Biochemist: How does a nanobody grip exposed β-strands, where greasy side chains need covering but the polar backbone needs hydrogen-bond partners? That is the problem on this bacterial cupin domain-containing protein.

Target: MTFEPCSRSDWHTHPLGQTLIVTSGCGLHQRWGGAIEEIRLGDVVTVGPDEKHWHGAAPTTAMTHIAIQEALDGRAVDWLEKVSDEQYEGERAAASADDE

Starting nanobody: QVQLQESGGGLVQAGGSLRLSCAASGRTEGLVFRGWFRKAPGKEREFVAAIIWELDLIYYADSVKGRFAFSRDNAKNTVYLQMNSLKPEDTAVYYCVAIIDEDEEDGGSEEYQYWGQGTQVTVSS

Here is the predicted structure of the unmutated complex.
């Protein structure tokens, strides 16, 4: 899956969680209520069951990832609302921010 | 259209080793990903190790780094997981997974995710 710069998923959940493996570029990931985190080549992101989140590409760089999720009773994802421009541009865990 | 066959599981004492194999058959053109997940009773399925096929990039979960080694044999269309220094917490059913990019008749492409049936690994203390 490749996201073009600025492009992103809707907010969503996975009933059995999701594993994201970043293979190219620079992506963004946000758990509901958390700061936006950068994700890059070599990163593996694990999202727990029913944990609301989104992911996409950074503003200037496309991002490619593999997504692995299992279906529960035929559903692998529950799509929620769109990620607004304000949310996409929200608080980031900047490169100078600590890892906490 | 793709079938995955795991083998190599079994019972082993802590500190021991096992080597898992996952052979793929069927239509494997468009392969983009091969990997291993595991499921222990009462826990969520957990990522273990994987390779991005054309880039030959290998990823490991932190819990197995330095103990497990992923490898591939292109001629046999098989991937391996060498599991060393096994611990009781490694006890799980291990599943292999493959992702294949398939061209649709409408000119698009879709990523299809295939899973094996699983192989039991039991590590006794």
């Amino acid at each position: 899956m490749t996201f073009e710069p600025c492009s992103r998923s809707d907010w969503h959940t996975h009933p059995l969680g999701q594993t994201l493996i970043v293979t190219s570029g620079c992506g963004l990931h946000q758990r509901w209520g958390g700061a936006i985190e950068e994700i890059r080549l070599g990163d593996v992101v694990t999202v727990g069951p029913d944990e609301k989140h989104w992911h996409g590409a950074a503003p200037t760089t496309a991002m490619t990832h593999i997504a692995i999720q299992e279906a529960l009773d035929g559903r692998a994802v529950d799509w929620l609302e769109k990620v607004s421009d304000e949310q996409y541009e929200g608080e980031r865990a900047a490169a100078s921010a600590d890892d906490e | 259209q793709v079938q995955l066959q795991e083998s190599g599981g079994g019972l082993v004492q802590a500190g021991g080793s096992l080597r898992l194999s996952c052979a793929a058959s069927g239509r494997t053109e468009g392969l983009v990903f091969r990997g291993w997940f595991r499921k222990a009773p009462g826990k969520e399925r957990e990522f273990v190790a994987a390779i991005i096929w054309e880039l030959d990039l290998i990823y490991y979960a932190d819990s197995v780094k330095g103990r497990f080694a992923f490898s591939r044999d292109n001629a046999k269309n098989t991937v391996y997981l060498q599991m060393n220094s096994l611990k009781p917490e490694d006890t799980a059913v291990y599943y292999c997974v493959a992702i294949i990019d398939e061209d649709e008749e409408d000119g698009g492409s879709e990523e299809y995710q295939y899973w094996g049936q699983g192989t039991q690994v039991t590590v006794s203390s």

Structural biologist: The structures and binding outcomes here are all computer predictions, not measurements. Numbering runs sequentially along each chain, without an antibody scheme. The target offers strand residues Thr19, Ile21, Thr23, Val44, Ile66 and Ile68, bordered by loops carrying Leu41, Pro49, Gln69 and Glu70.

Biochemist: What does the nanobody's Phe33Met do?

Structural biologist: Phe33, in CDR1, rests on the target's Ile21, Ile66 and Ile68. Computed binding is essentially unchanged, so the starting design remains the incumbent, the best so far. Methionine loses Ile21, but the binder's Val32 picks up Ile66, perhaps compensating.

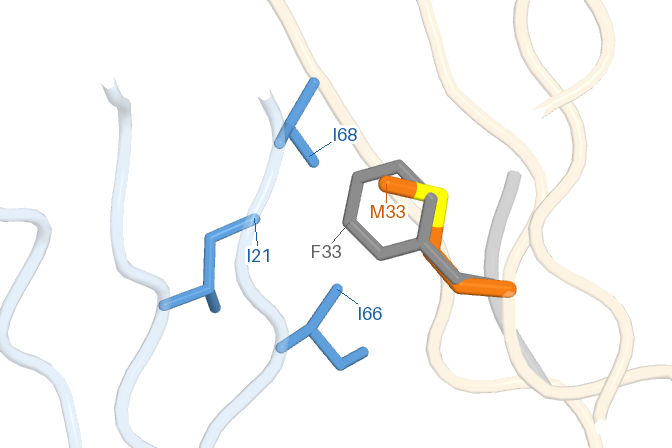
Phe33Met beside target Ile21, Ile66 and Ile68, with the old side chain gray, the new one orange and the target blue. Here and below, any dashes link polar atoms that lie close in one sampled model; a bond that most other predictions lack is treated as absent in the text.

Biochemist: And Phe33Met together with Leu57Ser, Ile99Trp and Glu111Ala?

Structural biologist: Leu57 in CDR2 grazes target Leu41. In CDR3, Ile99 skims target residues 66 to 68, and Glu111 hydrogen-bonds to the target's Met1 backbone. The set is predicted to weaken binding greatly, leaving no reliable pose. Met33 alone is tolerated, so suspicion falls on the other mutations.

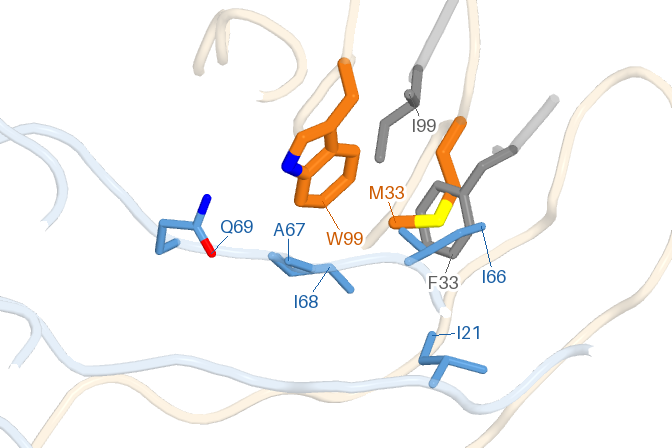
Phe33Met and Ile99Trp near target Ile21, Ile66 and Ile68.

Biochemist: What about Phe33Asn, Ala50Ser and Tyr59Trp?

Structural biologist: Phe33 covers its isoleucines, and CDR2's Ala50 brushes target Ile21. Tyr59 lies against the target's Ile21, Gly42 and Val44 and hydrogen-bonds to its Val22 backbone. Computed binding drops sharply, and the placement becomes uncertain. Losing tyrosine's hydroxyl while adding polarity near Ile21 may be responsible.

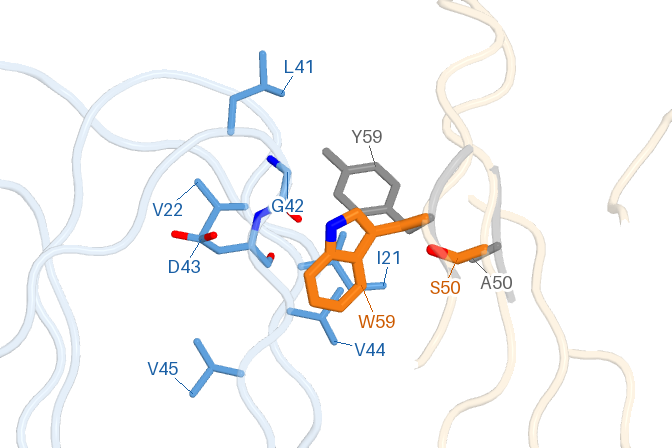
Tyr59Trp and Ala50Ser, overlaid on the incumbent's pose, near target Ile21, Val22 and Val44.

Biochemist: Suppose we take Phe33Leu, Ile99Val, Glu111Thr and Gln113Arg?

Structural biologist: Beyond the contacts described, CDR3's Gln113 leans on target Ile68 and hydrogen-bonds to the Gln69 backbone. This variant is far inferior by the score, with no trustworthy pose. Both CDR3 backbone bonds are put at risk, though no single mutation can be blamed.

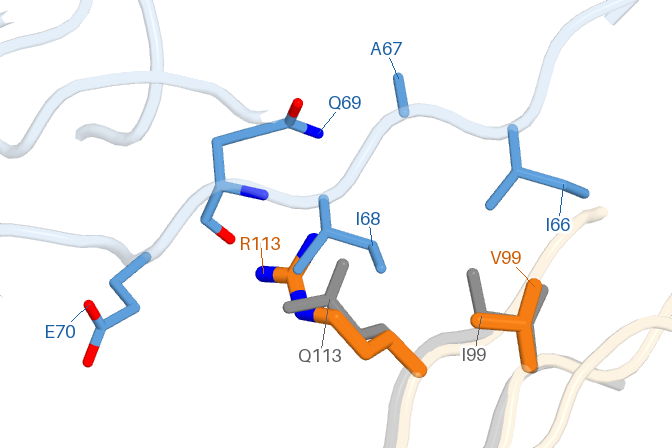
Gln113Arg and Ile99Val, overlaid on the incumbent's pose, along target Ile66 to Glu70.

Biochemist: How does Ile52Val fare alone?

Structural biologist: Ile52, in CDR2, sits against target Thr23. Trimming it is predicted to strengthen binding, giving a new incumbent. Valine keeps Thr23 and adds Ile66, so the shorter branch may let the surfaces settle closer.

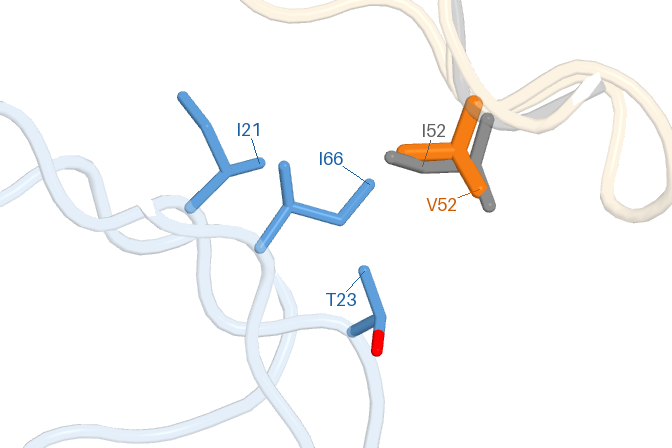
Ile52Val among target Ile21, Thr23 and Ile66.

Biochemist: From there, Val52Leu, Leu57Asp and Tyr59Phe?

Structural biologist: Val52 spans target Thr23 and Ile66, Leu57 grazes Leu41, and Tyr59 bonds to Val22. Computed binding goes down, so Val52 stays. Leu52 misses Ile66, Asp57 has no lasting contact, and Phe59, lacking the hydroxyl, loses both the hydrogen bond and Ile21. Any of these could contribute.

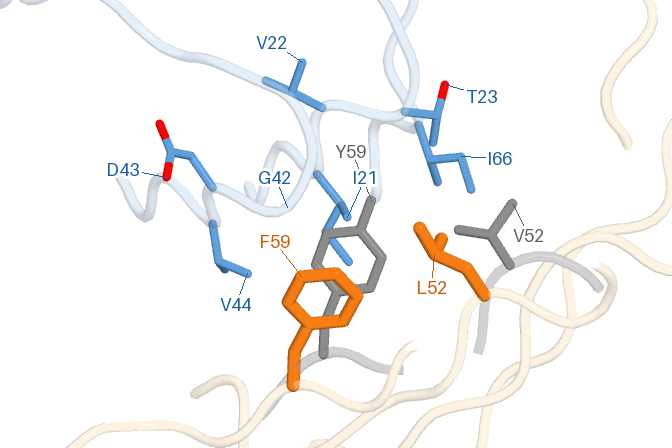
Tyr59Phe and Val52Leu near target Val22, Thr23, Val44 and Ile66.

Biochemist: What happens with Trp53Phe?

Structural biologist: Trp53, in CDR2, makes no consistent contact with the target. The variant is predicted to bind more tightly and becomes the incumbent. Phe53 makes none either, but the binder's Leu55 now meets target Thr23, suggesting an indirect effect on the loop.

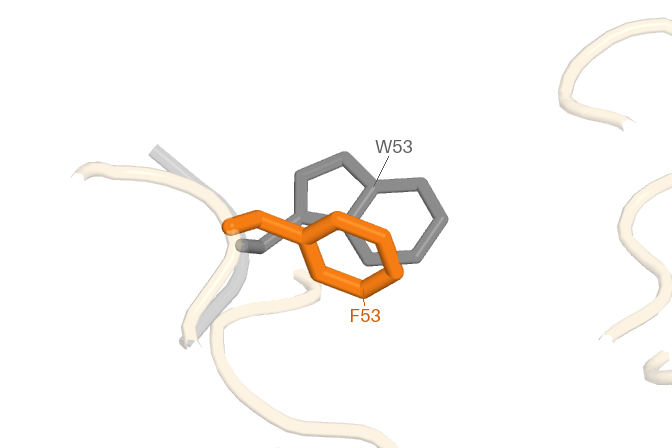
Trp53Phe, with no target residue close enough to draw.

Biochemist: And Phe33Arg, Val52Gly and Leu55Pro?

Structural biologist: Phe33 covers the target's isoleucines, Val52 touches Thr23 and Ile66, and Leu55 touches Thr23. The predicted loss of binding is large, and no convincing pose emerges. Plausibly, charge suits that nonpolar patch poorly, while glycine and proline strip packing and disturb CDR2.

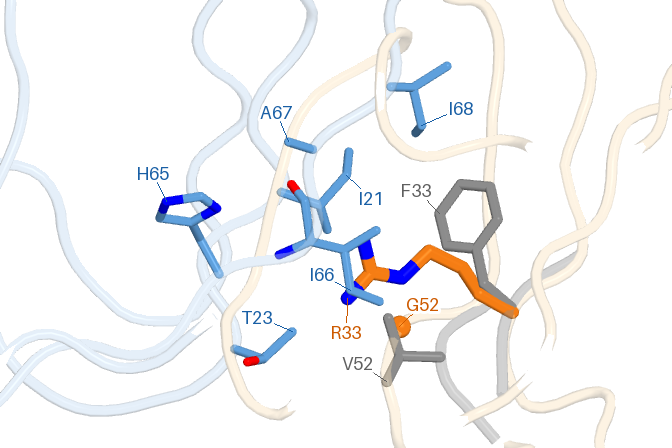
Phe33Arg and Val52Gly, overlaid on the incumbent's pose, near target Ile21, Thr23, Ile66 and Ile68.

Biochemist: What of Val32Ile, Ile99Val and Gln113Asn?

Structural biologist: In the incumbent, CDR1's Val32 has no stable contact, Ile99 touches target Ile68, and Gln113 bonds to the Gln69 backbone. The trio is superior by the score and carries forward. Ile32 and Val99 both meet Ile66, Asn113 bonds to the backbones of Ala67 and Gln69, and Glu111 regains its Met1 bond. The shorter amide may fit the strand's edge better, but the credit is shared.

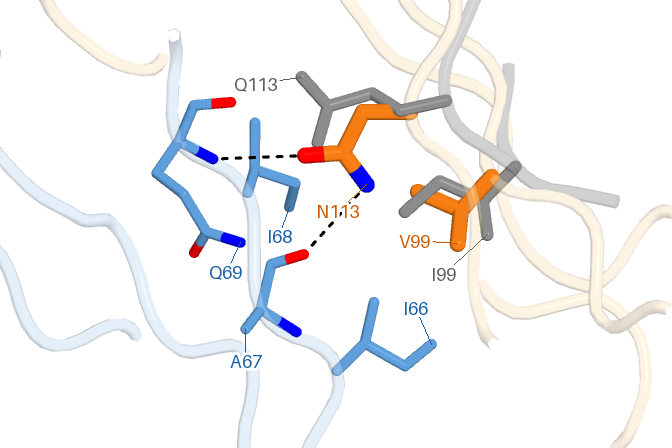
Gln113Asn and Ile99Val along target Ile66 to Gln69.

Biochemist: How about Ile32Tyr, Leu55Val, Val97Tyr and Glu111Ala?

Structural biologist: Ile32 touches target Ile66, Leu55 touches Thr23, CDR3's Val97 skims Ile68, and Glu111 bonds to Met1. This step is predicted to weaken binding severely. The tyrosines do contact Ile66 and Ile68, but Val55 nearly leaves Thr23, Ala111 disengages, and the unchanged Asn113 loses both backbone bonds. The added bulk may push CDR3 out of position.

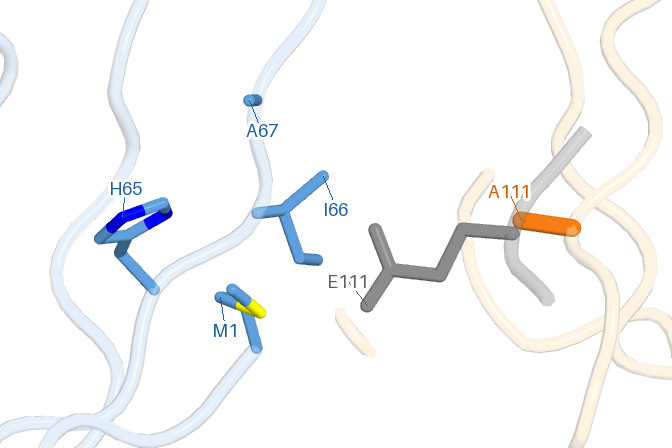
Glu111Ala near target Met1, Ile66 and Ala67.

Biochemist: And Ile32Ser, Leu55Gln and Leu57Arg?

Structural biologist: The old residues meet target Ile66, Thr23 and, faintly, Leu41. The variant is predicted to bind more weakly and is dropped. Gln55 and Glu111 gain backbone bonds to Thr23 and Ala67, but Ser32 hardly reaches Ile66, and Arg57 only brushes Leu41 and Gly42. The extra bonds may not repay the lost nonpolar cover.

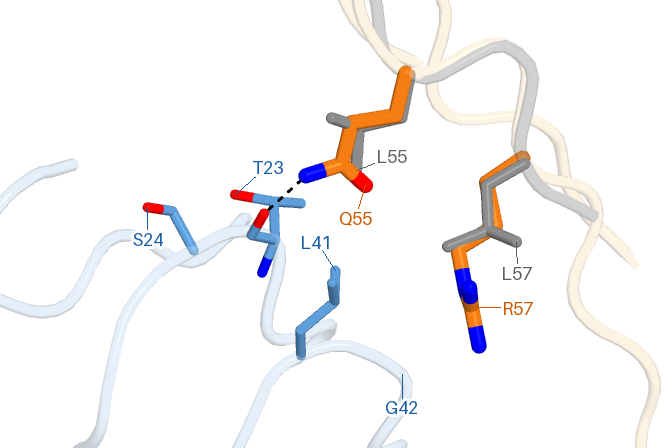
Leu55Gln and Leu57Arg near target Thr23, Leu41 and Gly42.

Biochemist: What does Val52His do?

Structural biologist: Val52 still bridges target Thr23 and Ile66. With histidine, computed binding falls, so valine stays. Both contacts survive, and Val97 and Val99 even gain Ile68, so contacts alone don't explain it. A larger, polar ring may be costly to bury here.

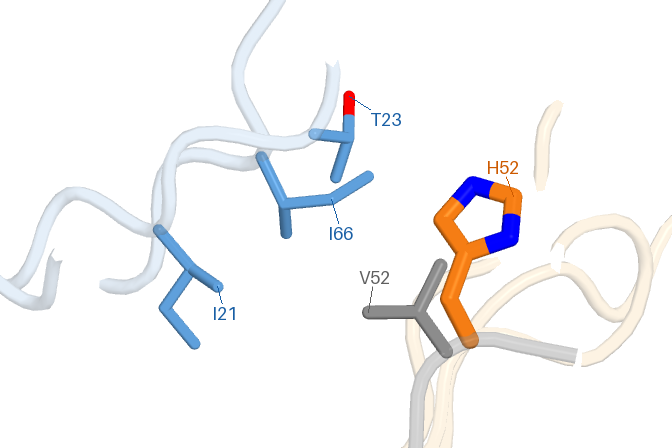
Val52His among target Ile21, Thr23 and Ile66.

Biochemist: Then Phe33Ala, Arg34Met, Leu57Arg and Ile100Thr?

Structural biologist: Phe33 covers target Ile21, Ile66 and Ile68, and Leu57 grazes Leu41. Arg34 in CDR1 and Ile100 in CDR3 have no regular partners. Computed binding goes up, and this becomes the incumbent. Ala33 only brushes Ile66, Met34 and Thr100 stay clear, and Arg57 lies against Leu41. The binder's Val97 and Val99 gain Ile68, Phe47 trades Ile21 for Thr19, and Glu111 releases Met1. Removing the ring may let the interface reseat, though no mutation is isolated.

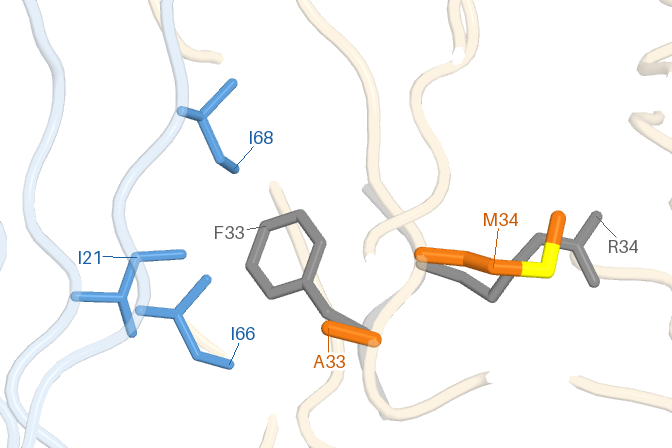
Phe33Ala and Arg34Met with target Ile21, Ile66 and Ile68.

Biochemist: And Leu55Ile?

Structural biologist: Leu55 rests on target Thr23. Predicted binding holds about level, so leucine stays. Isoleucine makes the same contact, suggesting either branching pattern serves.

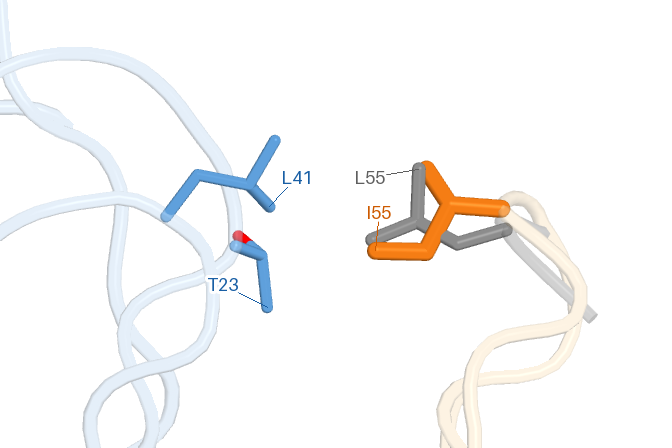
Leu55Ile near target Thr23 and Leu41.

Biochemist: What about Val52Ile, Val99Leu and Asn113Glu?

Structural biologist: Val52 touches target Thr23 and Ile66, Val99 touches Ile66 and Ile68, and Asn113 touches Ile68 while bonding to Ala67 and Gln69. The variant is predicted to bind much more weakly. Ile52 adds Ile21 and Leu99 keeps its partners, but Glu113 loses the Ala67 bond, and the binder's Ile32 and Glu111 come off Ile66. Longer side chains may prop the surfaces apart.

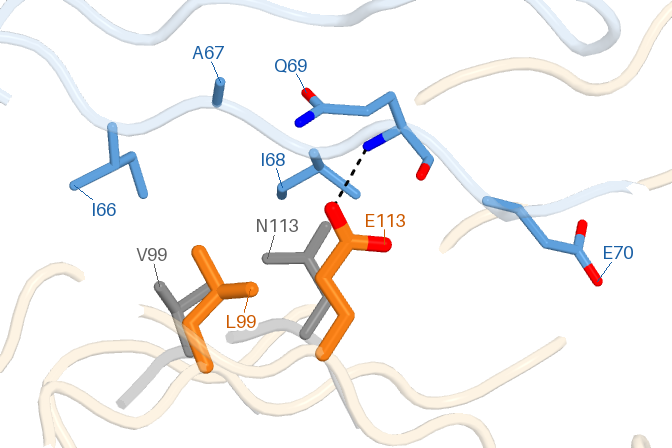
Asn113Glu and Val99Leu along target Ile66 to Glu70.

Biochemist: And Val52Ser, Val99Phe and Glu111Gln?

Structural biologist: The valines hold those same contacts, while Glu111 now lies on target Ile66 and bonds to the Ala67 backbone. Computed binding plunges, with no dependable pose. Lost nonpolar contact at 52, crowding at 99 or lost charge at 111 could each matter.

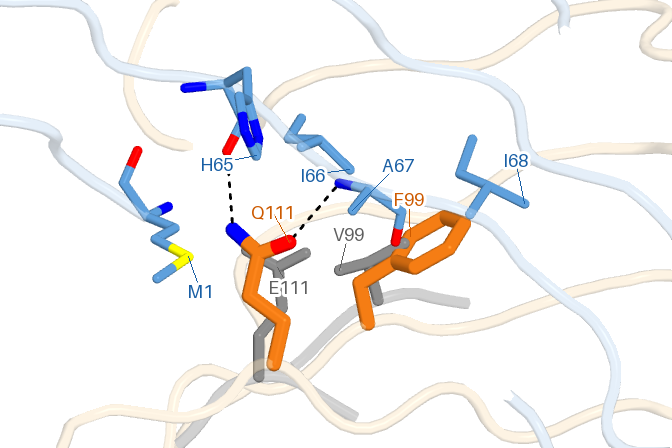
Glu111Gln and Val99Phe near target Ile66, Ala67 and Ile68.

Biochemist: Which design comes out best, and what does this target want?

Structural biologist: The incumbent from the Phe33Ala step, predicted to bind far more tightly than the start, with a confidently modelled interface. It carries Val32Ile, Phe33Ala, Arg34Met, Ile52Val, Trp53Phe, Leu57Arg, Ile99Val, Ile100Thr and Gln113Asn.

Final nanobody: QVQLQESGGGLVQAGGSLRLSCAASGRTEGLIAMGWFRKAPGKEREFVAAIVFELDRIYYADSVKGRFAFSRDNAKNTVYLQMNSLKPEDTAVYYCVAVTDEDEEDGGSEEYNYWGQGTQVTVSS

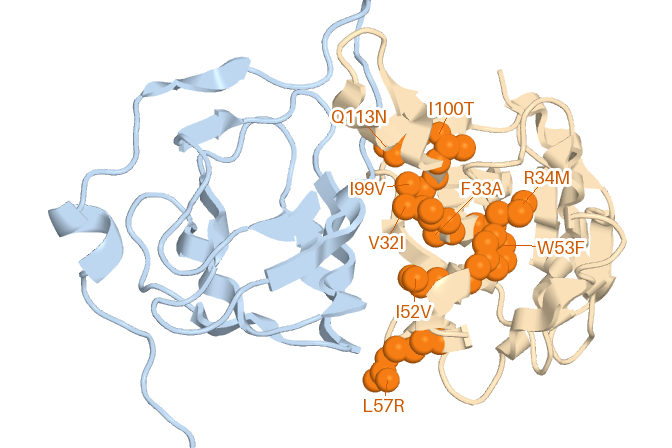
The final complex, target pale blue and binder pale orange, with side chains that differ from the start as orange spheres.

Structural biologist: The predictions favor compact nonpolar side chains over the target's Thr23, Ile66 and Ile68: valine at binder positions 52, 97 and 99, isoleucine at 32, and leucine or isoleucine at 55. Position 33 needs no ring. They also favor hydrogen bonds to the target's backbone, from Tyr59 to Val22, Glu111 to Ala67, and Asn113 to Ala67 and Gln69, though these preferences rest on combined mutations.

The binder's framework, never varied, completes the modelled interface. Phe37, Phe47 and Trp115 cover target Thr19, Val44 and Ile68, Glu44 meets Pro49, and Arg45 forms a salt bridge with Glu70.

Avoid larger or polar residues at 52 and, more tentatively, bulk at 97 or 99 and replacements that give up those backbone bonds.